Side-chain variants of a minibinder against an Acetobacter ABM domain protein

The binder covered a surface of an ABM domain-containing protein from Acetobacter where helices lie beside a loop and a strand. This surface offered hydrophobic side chains, charged and polar groups, and backbone atoms available for hydrogen bonds. All structures and binding effects described here were predicted by computation, and none was measured.

Target sequence: MSEEITVVAFLKAKPGAEEKVAQAMVACIKPSRAESTNSQYVPNRDLDDPQTFVFVERWASRKALHDHMETSHFKTLAAELNTLLDAPIQLHILQPLPGA

Starting binder sequence: QYVSPEKLASMKFIGELFSEASDKYDGDIFEELRINVFVNFDKISKESKIKISKILIDLLENDATKKEIVKAYKEIMNIIKSQ

In silico complex, binder last:
Amino acid sequence: MSEEITVVAFLKAKPGAEEKVAQAMVACIKPSRAESTNSQYVPNRDLDDPQTFVFVERWASRKALHDHMETSHFKTLAAELNTLLDAPIQLHILQPLPGA
Amino acid sequence: QYVSPEKLASMKFIGELFSEASDKYDGDIFEELRINVFVNFDKISKESKIKISKILIDLLENDATKKEIVKAYKEIMNIIKSQ
């Protein structure tokens, strides 16, 4: 209830790996949205920087996010990204402000 | 208690350690660390995987302060970047 979280994850693809990163992120959509605790799961590419991609997600709790990271589809995503990223992933786990 | 180098370097064991640390300290930084360790898992040497496990075990065996948790975060991120 009051524990719902917003998650924003920034990924930076290596030059030339952008479409592979996009494909890996897209492949994770269906199984992630099938998790009962997920209410939003949207991979995005940045309009100005072709190397930048952003997940915008909503999960029922911090535990729900933790459980998501234990799934086979998350582990598959992590393995596919292994050689494709130019920087560490930045992760923000957020509480929406009132009225948001 | 003794934990083999192979177990200390395993994805399953390291994942369990991150889960325990996140629960104990209610800390979002352990989820960010976990993602970056897992995404880079094949690049991280066995020696470095063992070091990451030992850092997490130390946090779990003690009542770490916020400063000590931030230090552990920086240490693990530096390990990842150095690979």

The 83-residue minibinder engaged mainly through its third helix. There, I35 and V39 lay against hydrophobic target side chains, E32 and N36 hydrogen-bonded to the target backbone, and D28 and R34 formed salt bridges with target R62 and E70, respectively. This design served as the first lead, and each candidate was made from the current lead and compared with it.

The first candidate, V39->E, was predicted to impair binding severely. In the third helix, valine had rested against target A78 and L81, whereas the variant could not be placed on the target with confidence. The likely cause was the cost of burying a carboxylate among nonpolar groups.

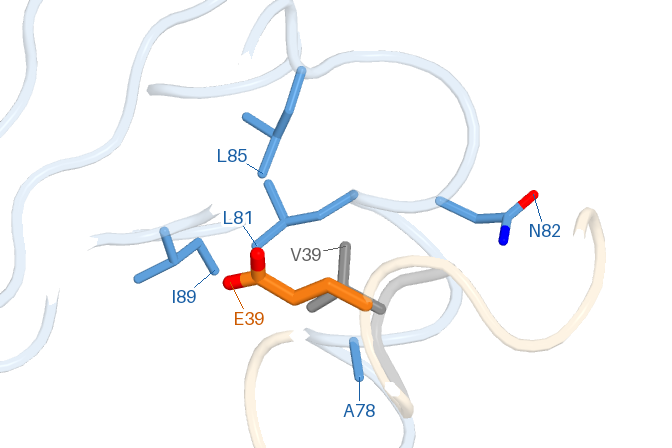
V39->E laid onto the lead's pose near target A78, L81 and N82, with the old side chain gray, the new one orange and target residues blue. The close-ups each come from a single predicted structure, whose polar contacts are dashed; the text goes by what most predictions agree on, which may be fewer bonds.

With D28->S, early in the third helix, predicted affinity rose, and this candidate became the current lead. Aspartate had paired with target R62 and touched target I93, while serine only grazed R62. Binder E31 now formed a salt bridge with that arginine, and binder E32 met target Q90, so the neighbors may have more than repaid the loss.

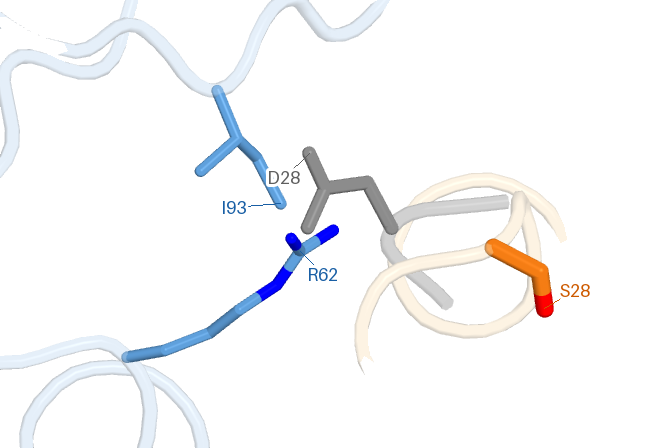
D28->S beside target R62 and I93.

The pair I35->V/V70->Q was predicted to improve binding, and both mutations were carried forward. The shorter side chain at 35 kept target M69 and I89 but gave up F74 and L91. Binder position 70, in the fifth helix, had no lasting target contact before or after. These contacts did not explain the gain, and neither mutation could be credited alone.

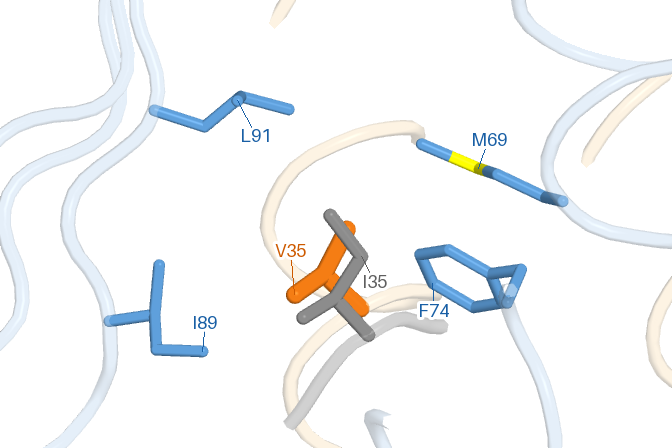
I35->V among target M69, F74, I89 and L91.

Predicted binding was much weaker with V39->M. Methionine reached beyond target A78 and L81 to F74, L77 and I89, but the backbone hydrogen bond to target N82 disappeared, as did the contact of binder F38 with target F74. The longer side chain may have disturbed the seating of the helix.

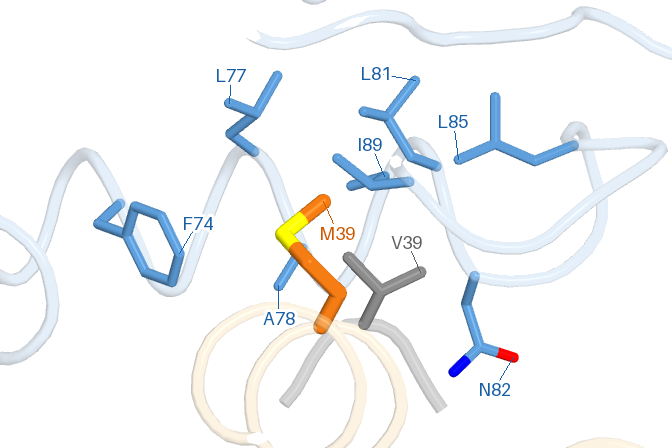
V39->M with target F74, L77, A78, L81, N82 and I89.

At the same position, V39->H made predicted affinity fall sharply. Histidine retained target A78 and L81 and added I89, but binder residues 39 and 43 both lost their hydrogen bonds to target N82. A rigid, polar ring probably suited this nonpolar patch poorly.

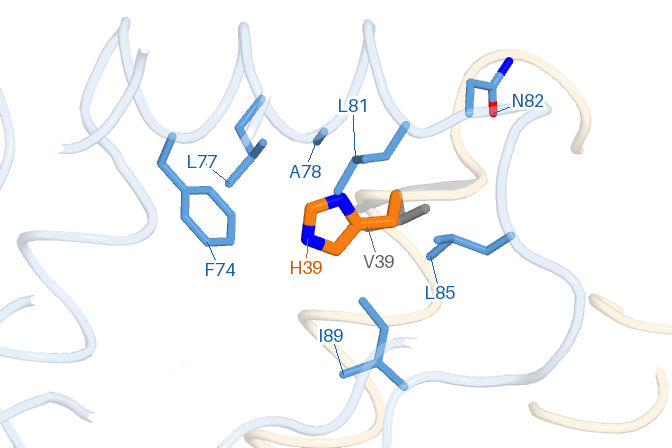
V39->H near target A78, L81, N82 and I89.

N36->H, in the middle of the third helix, was predicted to impair binding greatly. Asparagine had lain against target P88 and I89 and hydrogen-bonded to the I89 backbone. Histidine instead touched target L91, with the binder in a different pose, which suggested that the amide helped hold the helix in register.

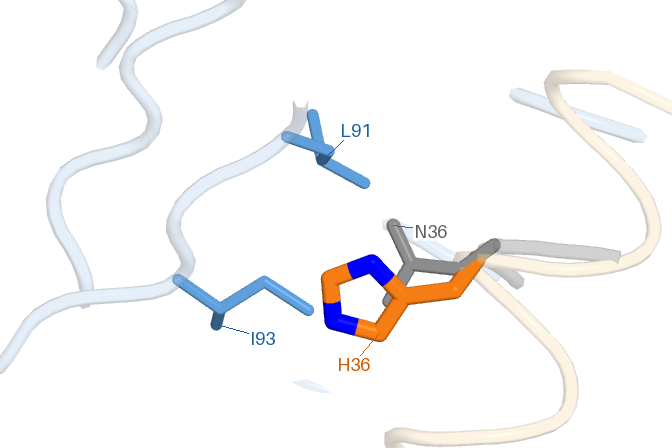
N36->H near target L91 and I93, with the old binder laid onto the new pose.

For E31->W/V39->Y, predicted binding was weaker. Tryptophan spread across target R62, L65, H66, M69 and I93, but lacked glutamate's salt bridge to R62 and hydrogen bond to H66. Tyrosine added target F74, L85 and I89 while the backbone bond to target N82 was lost. Broader packing apparently did not replace the polar interactions, although the two mutations' effects could not be separated.

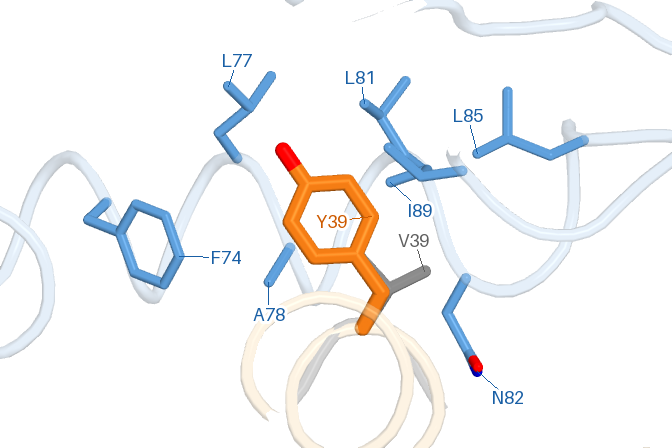
V39->Y among target F74, A78, L81, L85 and I89.

V35->R brought a large fall in predicted affinity. Valine had sat against target M69 and I89, and with arginine no reliable binding arrangement emerged. A long, charged side chain was presumably hard to accommodate on this hydrophobic surface.

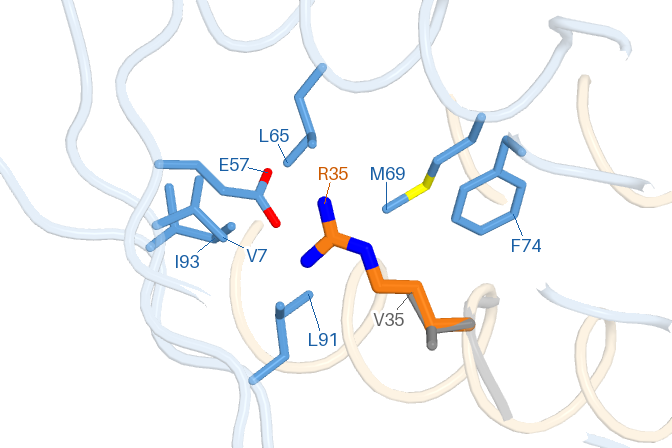
V35->R laid onto the lead's pose near target L65, M69, F74, L91 and I93.

The next candidate, V39->F, was predicted to impair binding. Phenylalanine reached the same target residues as methionine had, and likewise lost the backbone hydrogen bond to target N82. Because the ring is nonpolar, the result pointed to shape as a constraint at this position.

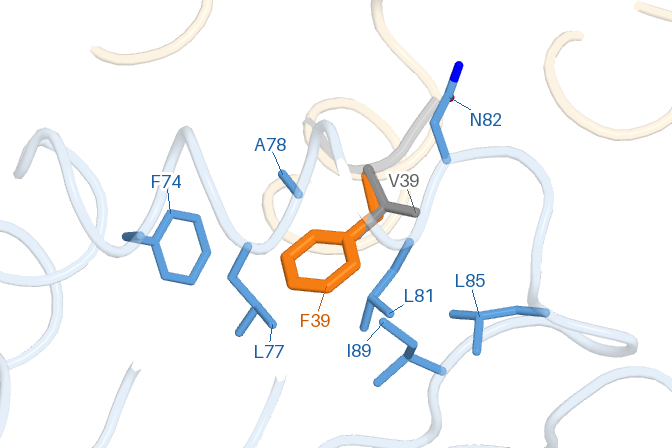
V39->F with target F74, L77, A78, L81, N82 and I89.

After N36->F, predicted binding was far weaker. Where asparagine had engaged target P88 and I89, phenylalanine left the binder's placement uncertain. Its side chain cannot hydrogen-bond to the target backbone, and together with the histidine result this suggested a need for both the compact shape and the bonding geometry of the amide.

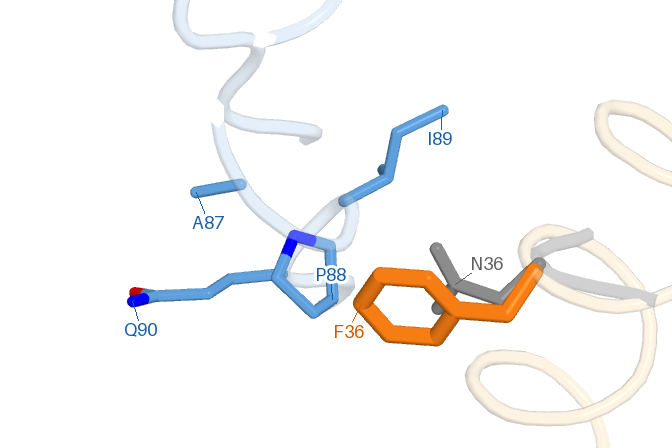
N36->F laid onto the lead's pose near target A87, P88, I89 and Q90.

With S28->A/V39->L, predicted affinity fell steeply. In the current lead serine rested on target I93, which alanine only brushed. Leucine preserved valine's contacts, including the bond to target N82, and added target I89, but binder M11, G27 and F38 lost interactions with target K75, R62 and F74, respectively. Either mutation could have been responsible, and keeping the N82 bond did not protect this candidate.

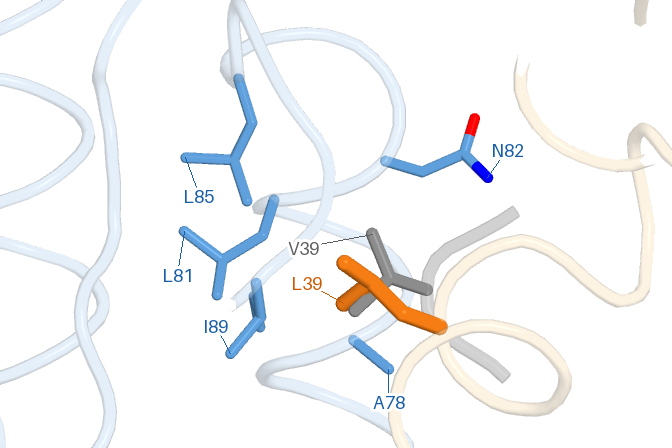
V39->L among target A78, L81, N82, L85 and I89.

K43->S, late in the third helix, was predicted to improve binding and gave the new current lead. Lysine had touched target N82 and hydrogen-bonded to its backbone, and serine also formed a hydrogen bond with that residue. A short hydroxyl side chain may have supplied the link without the cost of ordering a long, flexible lysine.

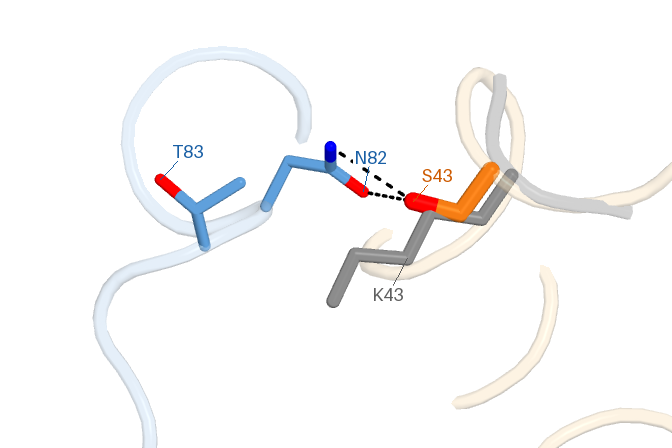
K43->S beside target N82 and T83.

When V39->F was made in this lead, predicted affinity fell markedly. The ring again extended from target A78 and L81 to F74, L77 and I89. This time valine had no backbone bond to target N82 to lose, so excess bulk seemed a more consistent explanation than the loss of that bond.

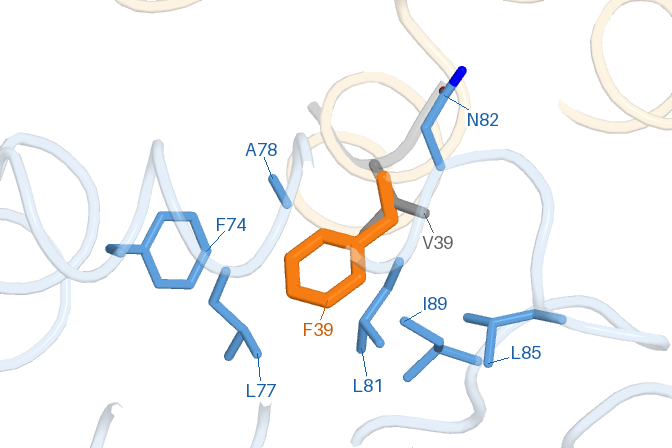
V39->F with target F74, L77, A78, L81, L85 and I89.

In the second helix, S22->R/D23->E was predicted to impair binding severely. Serine had only skimmed target R62 and H66, and aspartate only H66. Afterwards arginine grazed H66 and glutamate had no persistent partner. Elsewhere, binder S19 gained a hydrogen bond to target H66 while binder E31 lost its own, and binder R34 left target M69. The pair may thus have acted indirectly by unsettling the third helix, though neither mutation was tested alone.

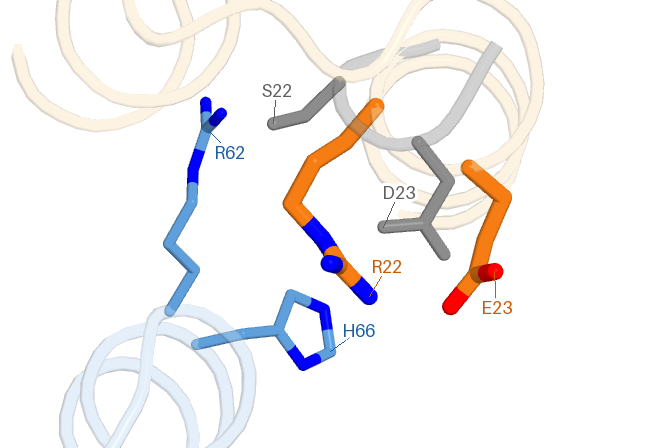
S22->R/D23->E near target R62 and H66.

D26->G/N40->R made predicted binding stronger, and both mutations entered the current lead. In the loop before the third helix, glycine gave up only a marginal contact with target R62. Within that helix, asparagine at 40 had scarcely reached target N82, whereas arginine hydrogen-bonded to both its backbone and its side chain. Arginine's reach may have helped, but so may a more flexible loop, since binder S19, S22 and S28 gained contacts with target H66, R62 and H92, respectively.

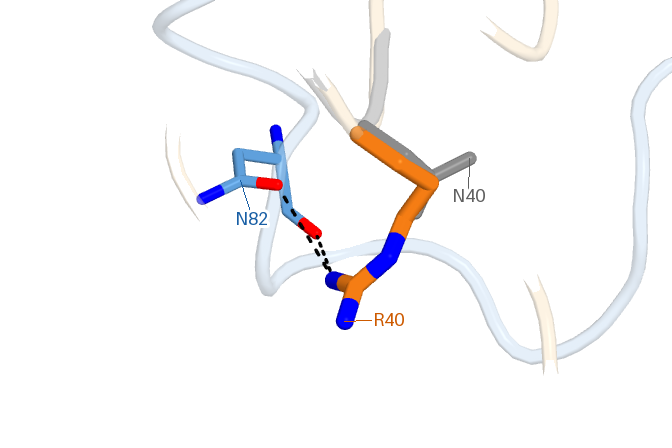
N40->R beside target N82.

With G15->K/V39->T, predicted binding was much weaker. In the second helix, glycine had lain just within reach of target E70, and lysine formed a salt bridge with it but also approached the like charge of target K75. Threonine, about the size of valine, kept target L81 and lost A78. Charge repulsion, a hydroxyl on a nonpolar patch, or both could have explained the result.

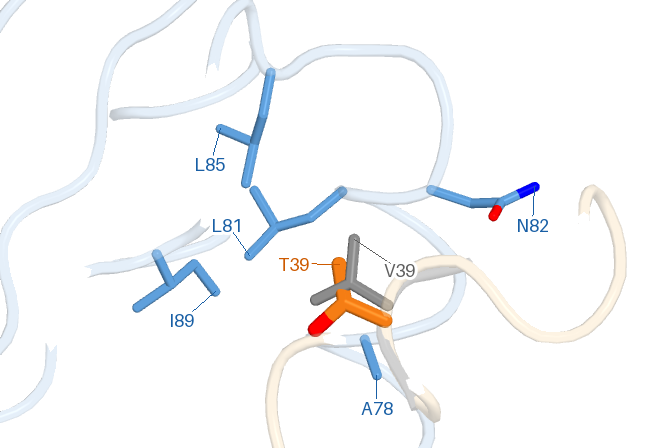
V39->T among target A78, L81, N82, L85 and I89.

The loop mutation G27->K left predicted affinity essentially unchanged and was not carried forward. Glycine and lysine each made only glancing contact with target R62. Nearby, binder G26 gained a backbone hydrogen bond to that arginine while binder S22 lost its bond to it, so gains and losses may have cancelled.

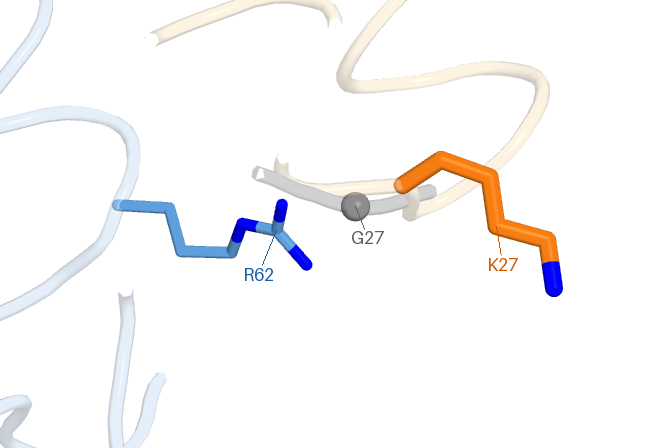
G27->K beside target R62.

The best design overall carried D26->G/D28->S/I35->V/N40->R/K43->S/V70->Q. Its predicted binding was far stronger than that of the starting design, and its interface was modelled with confidence.

Final binder sequence: QYVSPEKLASMKFIGELFSEASDKYGGSIFEELRVNVFVRFDSISKESKIKISKILIDLLENDATKKEIQKAYKEIMNIIKSQ

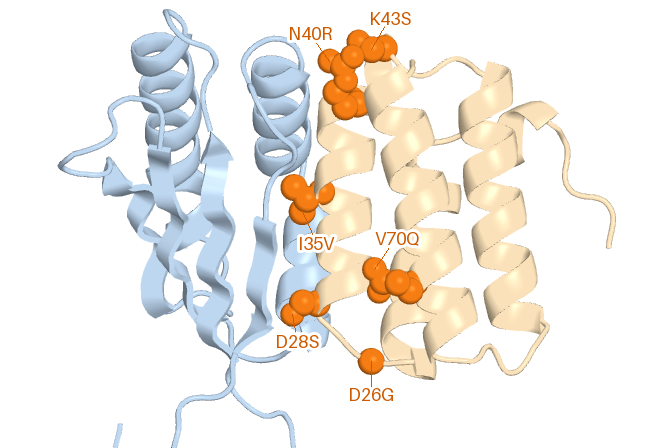
The whole final complex, with the target pale blue, the binder pale orange and the side chains that differ from the start shown as orange spheres.

Against this target, the predictions favored a helix with compact hydrophobic side chains at its center: binder V35 on target M69 and I89, and binder V39 on target A78 and L81, with binder F38 alongside on target F74. They disfavored arginine at 35, and every candidate that replaced V39 had weaker predicted binding, even when it touched more of the target. At binder position 36 they favored asparagine, bonded to the backbone of target I89, over either ring tried. Binder E32 and S28 continued this line of hydrogen bonds along the backbone of target L91 and I93.

Around that center, the favored design paired binder E31 and R34 with the opposite charges of target R62 and E70, and offered target N82 hydrogen bonds from binder R40 and S43. The predictions preferred serine to the original charged residues at binder positions 28 and 43, and disfavored enlarging 22 and 23 together. Above all, they favored keeping the core of the interface small and nonpolar, free of added bulk or buried charge.